The target is the sucrose-phosphatase C-terminal domain-containing protein from Sulfidibacter corallicola.

Target sequence: MEYQVRQEILDLHRFFQDWFNGVLPKNAASVQRLDRALNPQFRIVSPHGILTEKPRLMEGIEQAHGVHAGKGFRIWIDNVTCRQLSPDLMLATYEEWQESEGTKRGRVSSALFQKQVTAPNQVTWLHVHETWLPQSP

Starting nanobody binder, numbered sequentially along the chain: QVKLEESGGGLVQAGGSLRLSCAASGSTDIIGAMGWFRQAPGKEREFVADINRESGSTYYADSVKGRFTIYRDNYKNTVYLQMNSLKPEDTAVYYCNASDETDYLHYWGQGTQVTVSS

The two are predicted to dock like this:
């Protein structure tokens, strides 16, 4: 399970990078990668405590196609750790770093995954909670 | 939950100036940055300028640098685009855009037309 979770974290963030840069076509087929990855009851909590459910997240991401094109935008993942909670559940903690417009900012995320054979990497995202990493002055 | 309303578009001669405004309403506390994109007929939407809500840091596309200035009001819920030395190639529909704090979620206005005559 850990290999699939690590790969899913990397692959989904590569999708986001390509989506925000406008590299992927703006169509339903491209967005389906995200839809198939997310559990129907997926929820995410932002660093300032804003809870977003899957339908609203999907709408917002669809509206974000190409918004970072021409800004030197990159996403990368670092320091992935995994804890097996049950045979079908895994908790991962990782850093997500974004660079855009000559500046970078990092966050740490706790993400809960469940086995799902129909998902892109045979795991679905159940929940994410994010916290800002300290910024350099 | 964020609504954006643009204003200030219109017809202007080359070399002229316009100021666009975008007012944010609703859940404005979630906004991380606000800015402008534009779309000319038959072209893809392109970035123009943005401003970070907390820091006030600005960023400009090369095509507008030195001619356009983005700034915000004291309450940080309205952004302005001062467009000087306008050229016919600046003719487009200008869209206000806002991002949430994570920069993953984006919101769009309905657009305002700017037409620069030669």
């Amino acid at each position: 399970m850990e290999y699939q979770v690590r790969q899913e974290i990397l692959d989904l963030h590569r999708f986001f990078q390509d989506w925000f840069n406008g590299v992927l076509p703006k169509n339903a087929a491209s967005v389906q990668r995200l839809d198939r990855a997310l559990n129907p009851q997926f929820r995410i909590v932002s660093p300032h405590g804003i809870l977003t459910e899957k339908p609203r997240l999907m709408e917002g991401i669809e509206q974000a196609h190409g918004v970072h094109a021409g800004k030197g935008f990159r996403i990368w993942i670092d320091n992935v750790t995994c804890r097996q909670l049950s045979p079908d559940l895994m908790l991962a903690t990782y850093e997500e770093w974004q660079e855009s417009e000559g500046t970078k900012r990092g966050r740490v995320s706790s993400a809960l995954f469940q086995k799902q054979v129909t998902a892109p990497n045979q795991v679905t995202w159940l929940h994410v909670h994010e916290t800002w990493l300290p910024q350099s002055p | 939950q964020v609504k954006l309303e643009e204003s200030g578009g219109g017809l202007v001669q080359a070399g002229g100036s316009l100021r666009l405004s975008c007012a944010a309403s609703g859940s404005t506390d979630i906004i991380g940055a606000m800015g402008w994109f534009r779309q000319a007929p038959g072209k893809e939407r392109e970035f123009v300028a943005d401003i970070n809500r907390e820091s006030g840091s600005t960023y400009y596309a090369d095509s507008v640098k030195g001619r356009f200035t983005i700034y915000r009001d004291n309450y940080k819920n309205t952004v302005y685009l001062q467009m000087n030395s306008l050229k016919p190639e600046d003719t487009a529909v200008y869209y206000c855009n806002a991002s949430d704090e994570t920069d993953y979620l984006h919101y769009w206005g309905q657009g305002t037309q700017v037409t620069v005559s030669s």

All structures and binding outcomes here are computed, and none is measured experimentally.

Trial 1 changes asparagine 97 to leucine in the binder's CDR3 loop, and the predicted binding outlook is negative. Asn97 has no steady target contact, whereas leucine packs against target Val67. Binder Glu101, however, loses its packing on target Pro47, and binder Asp103 hydrogen-bonds to target His68 through the backbone instead of the side chain. These disturbances may outweigh the added contact.

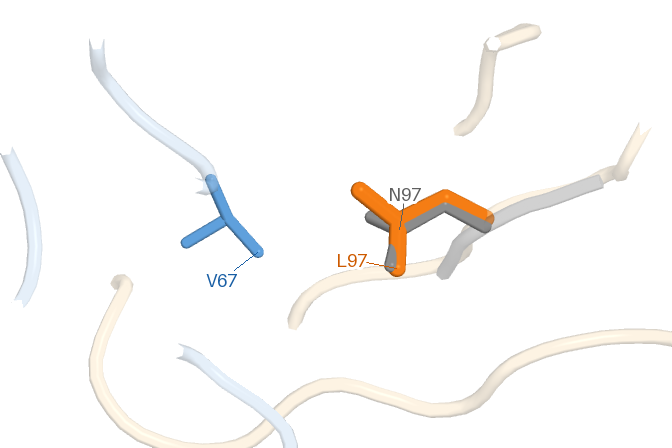
Asparagine 97 to leucine near target Val67, with the old side chain gray, the new one orange and target residues blue. In every panel, a dashed line is a polar contact in that particular model; the text counts only contacts that most of the models share.

Carrying glutamate 101 to leucine in CDR3, the binder in trial 2 is predicted to interact far more weakly than the baseline. The glutamate hydrogen-bonds to target Ser46, His48 and Trp132 and packs against Pro47 and His48. A leucine side chain cannot form hydrogen bonds, and the variant has no reliable pose.

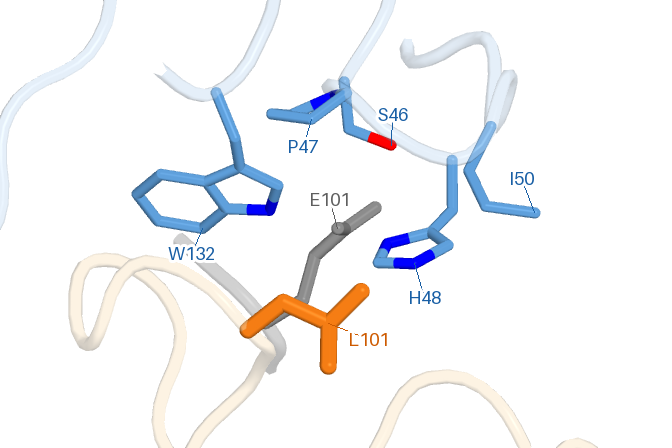
Glutamate 101 to leucine, overlaid on the baseline pose, near target Ser46, His48 and Trp132.

In trial 3, introducing glutamate 101 to tyrosine is expected to lower binding sharply. Again no dependable pose emerges. Tyrosine can hydrogen-bond but is bulky and uncharged, so both replacements suggest that this site needs the carboxylate.

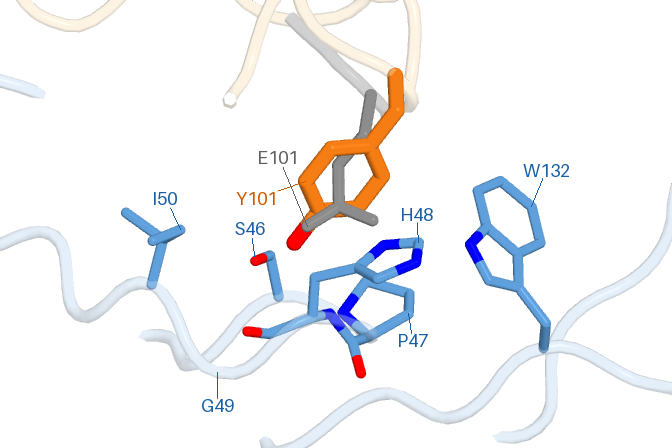
Tyrosine replacing glutamate 101, overlaid on the baseline pose, near target Ser46, His48 and Trp132.

With threonine 102 to asparagine in CDR3, binding in trial 4 is expected to fall far below the baseline. Asparagine keeps threonine's backbone hydrogen bond to target Arg107 and adds packing on Pro47. Neighboring binder Glu101 loses its own Pro47 contact and its bond to the target His48 backbone. The polar amide may suit this spot poorly.

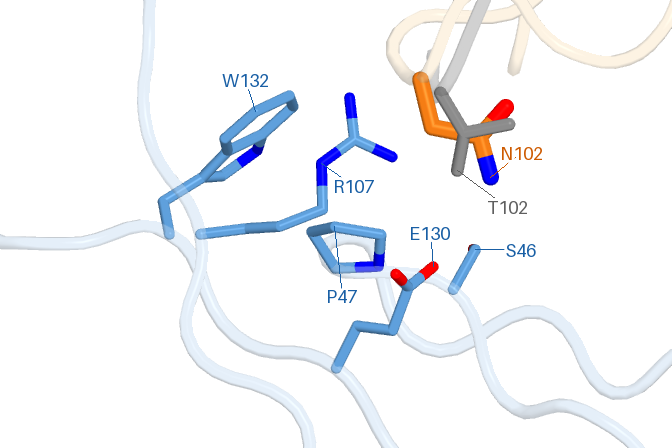
Threonine 102 to asparagine near target Pro47, Arg107 and Trp132.

For threonine 102 to serine, trial 5, the predicted outlook is negative. The backbone bond to target Arg107 survives, but binder Glu101 loses contacts with target Pro47, Trp132 and the His48 backbone. Serine lacks only threonine's methyl group, which suggests that nonpolar bulk or branching matters here.

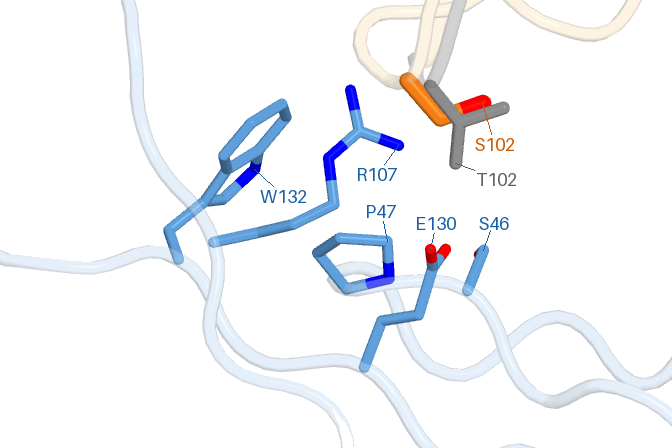
Threonine 102 to serine near target Pro47, Arg107 and Trp132.

Trial 6 carries aspartate 103 to serine in CDR3, and the modelled interaction is much weaker than the baseline's. Aspartate hydrogen-bonds to target His68, whereas the serine variant cannot be placed with confidence. A shorter, neutral side chain may be unable to anchor the loop.

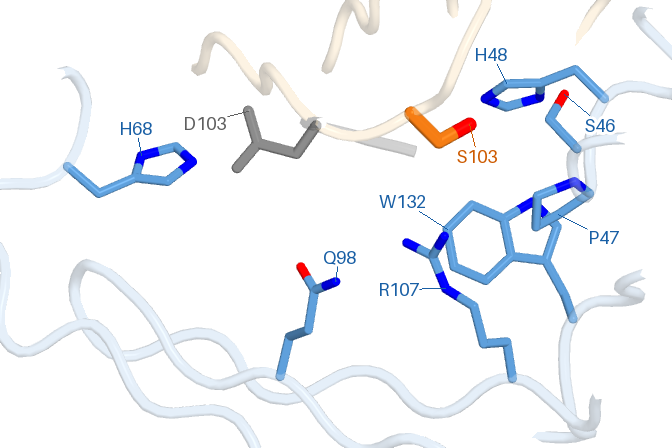
Aspartate 103 to serine, with target His48, His68 and Arg107.

Introducing histidine 106 to phenylalanine in CDR3, in trial 7, is predicted to reduce binding greatly. Phenylalanine retains histidine's packing on target Ala64 and Val67 and also reaches Phe20 and His68. Binder Glu101 meanwhile loses contacts with target Pro47 and the His48 backbone, so the larger ring may unsettle the loop.

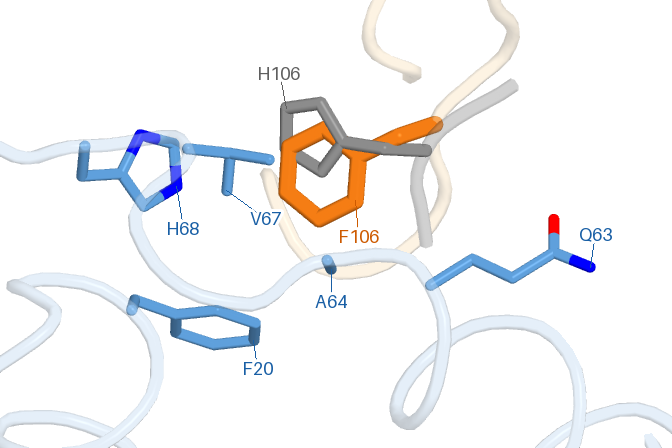
Histidine 106 to phenylalanine near target Phe20, Ala64, Val67 and His68.

Once tyrosine 104 in CDR3 is changed to proline in trial 8, binding is expected to drop steeply from the baseline. Tyrosine packs against target Phe16, Phe20, Ile61 and Glu96 and hydrogen-bonds to Glu96. Proline touches only Leu57 and Ile61. It probably leaves this largely hydrophobic pocket underfilled, and it also constrains the backbone.

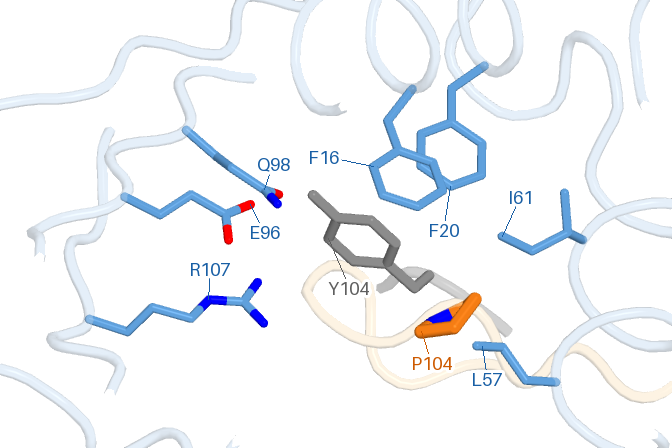
Tyrosine 104 to proline among target Phe16, Phe20, Leu57, Ile61 and Glu96.

Trial 9, threonine 102 to aspartate, has an unfavorable predicted outlook. The backbone bond to target Arg107 remains, but the new carboxylate lies near target Glu130, where repulsion is likely. Binder Glu101 loses the same contacts as with serine.

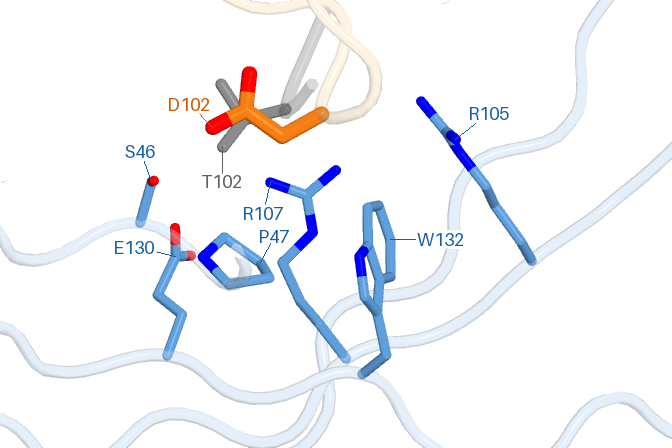
Threonine 102 to aspartate near target Arg107, Glu130 and Trp132.

Carrying tyrosine 104 to methionine, the binder in trial 10 is predicted to bind far more weakly than the baseline. Like proline, methionine contacts only target Leu57 and Ile61, giving up Phe16, Phe20 and Glu96. Hydrophobicity alone seems insufficient, and the pocket probably favors tyrosine's ring and hydroxyl.

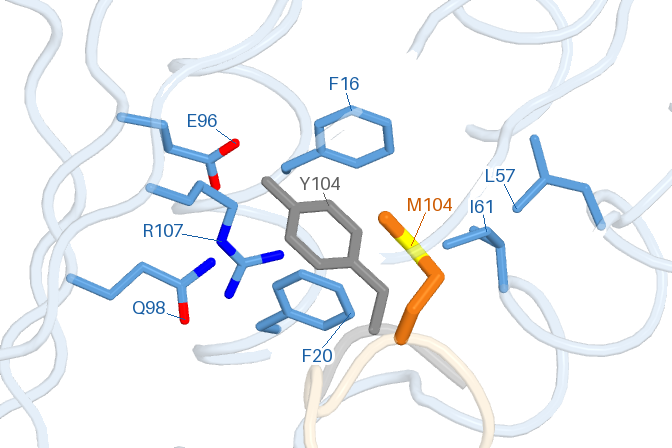
Tyrosine 104 to methionine among target Phe16, Phe20, Leu57, Ile61 and Glu96.

In trial 11, introducing threonine 102 to valine is predicted to raise binding, and this variant becomes the baseline. Valine has threonine's shape, with a methyl in place of the hydroxyl. It trades the backbone bond for packing on target Pro47, Arg107 and Trp132, suggesting a site that prefers a branched, nonpolar group.

Binder Glu101 gains a salt bridge with target Arg105, while binder Asp103 and Tyr104 gain packing on target Phe20 and Ile44, respectively. Glu101 also loses the contacts it loses with serine and aspartate at 102, so those losses alone cannot explain the earlier outcomes.

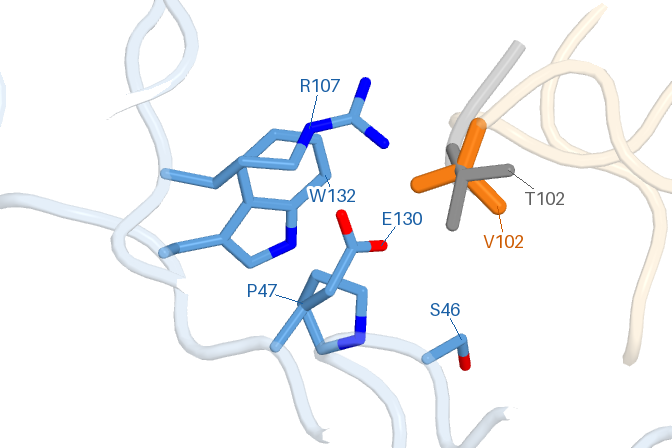
Threonine 102 to valine near target Pro47, Arg107 and Trp132.

With tyrosine 59 to tryptophan in CDR2, binding in trial 12 is expected to decrease relative to the baseline. Both rings pack against target Lys71 and target Glu101, so the contacts do not explain the difference.

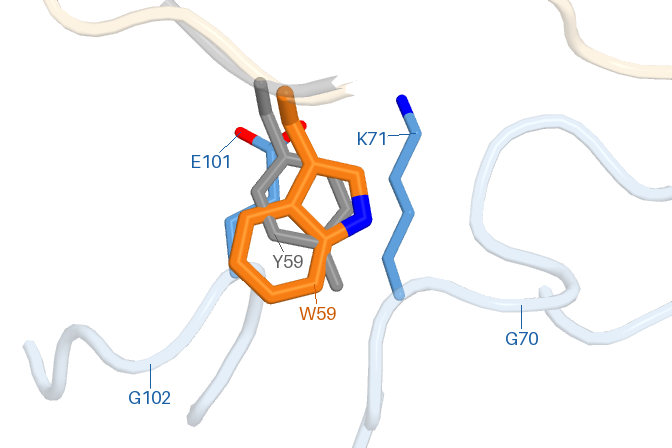
Tyrosine 59 to tryptophan beside target Lys71 and Glu101.

For leucine 105 to serine in CDR3, trial 13, the predicted outlook is negative. Leucine packs against target Arg56, whereas serine contacts Gly60. Some earlier backbone hydrogen bonds return, but the salt bridge from binder Glu101 to target Arg105 disappears, along with packing on target Phe20 and Ile44. Leucine's bulk may help maintain the arrangement that comes with Val102.

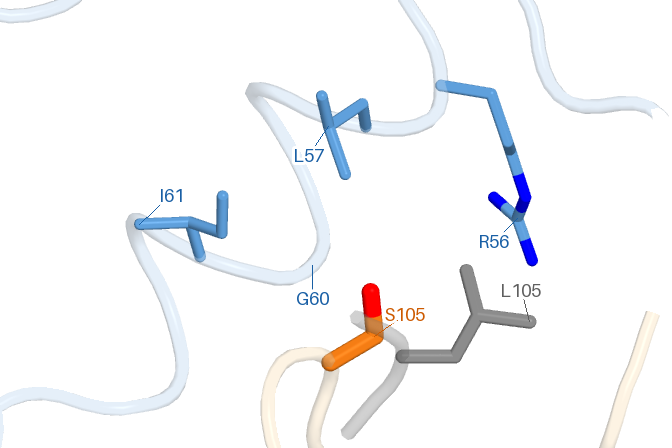
Leucine 105 to serine near target Arg56, Leu57 and Gly60.

Carrying tyrosine 107 to valine in CDR3, the binder in trial 14 is predicted to interact more strongly than the baseline, and the change is kept. Tyrosine hydrogen-bonds to target Arg56, while valine makes no lasting target contact. Binder Leu105 also leaves Arg56, and binder Tyr104 gains packing on target Glu130. The benefit is presumably indirect, perhaps because the loop settles better when released from Arg56.

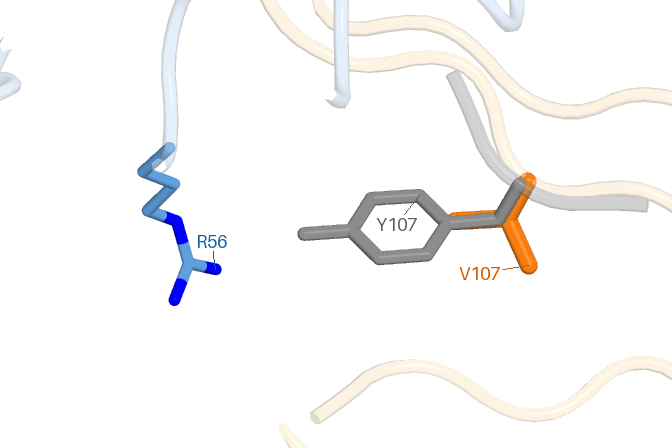
Tyrosine 107 to valine near target Arg56.

Introducing aspartate 103 to glycine in trial 15 is expected to lower binding substantially. Aspartate packs on target Phe20 and His68 and hydrogen-bonds to His68, whereas glycine makes only a backbone bond to target Arg107. The binder shifts position. Its Tyr104 gains contacts with target Phe20 and Glu96, but its Glu101 loses the salt bridge and its Tyr59 leaves target Lys71. As with serine, removing the carboxylate appears to cost the loop an anchor.

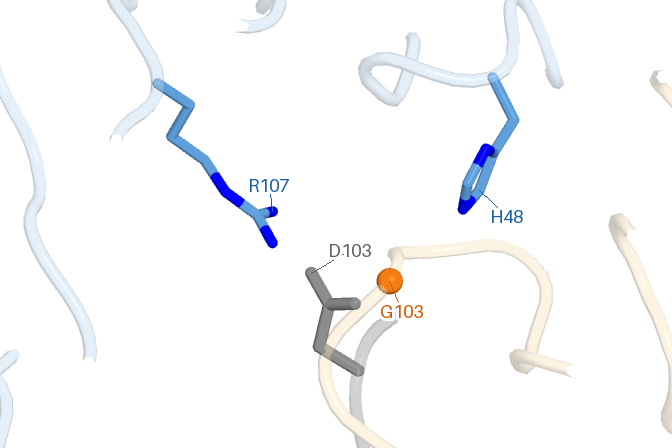
Aspartate 103 to glycine near target His48 and Arg107, with the baseline binder overlaid on the new pose.

The best design overall comes from trial 14 and combines threonine 102 to valine with tyrosine 107 to valine. It is predicted to bind far better than the starting nanobody, and its interface is modelled with confidence.

Final sequence: QVKLEESGGGLVQAGGSLRLSCAASGSTDIIGAMGWFRQAPGKEREFVADINRESGSTYYADSVKGRFTIYRDNYKNTVYLQMNSLKPEDTAVYYCNASDEVDYLHVWGQGTQVTVSS

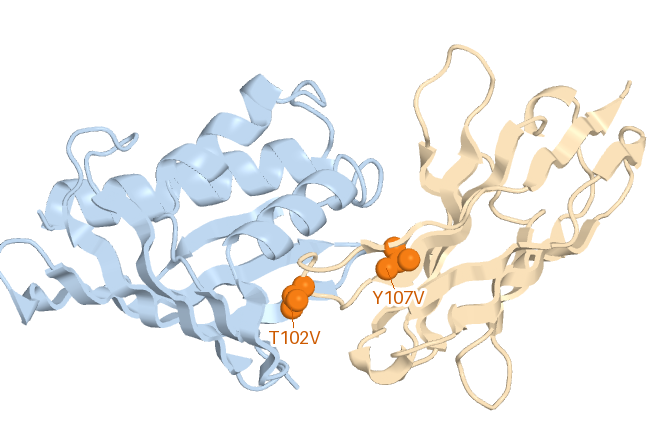
The final complex, with the target pale blue, the binder pale orange and the changed side chains as orange spheres.

The predictions favor an interface carried mainly by CDR3. They call for glutamate at binder position 101, paired with target Arg105, and a compact, branched, nonpolar residue at 102 against target Pro47, His48, Arg107 and Trp132. Position 103 favors aspartate bonded to target His68. Position 104 favors tyrosine, which in the final model packs on target Ile44, Ser46 and Leu57 and hydrogen-bonds to Glu130. Asparagine at 97, leucine at 105, histidine at 106 and valine at 107 are each preferred to the alternative tried.

Outside CDR3, binder Phe37 and Trp108 pack on target Val67, while binder Phe47, Asp50 and Tyr59 surround target Lys71. Of these, only Tyr59 is tested. The predictions argue against removing the carboxylates at 101 and 103, placing polar or acidic side chains at 102, shrinking 104 or 105, and enlarging the rings at 59 or 106. An added local contact does not by itself improve predicted binding, which appears to depend on how the whole loop sits.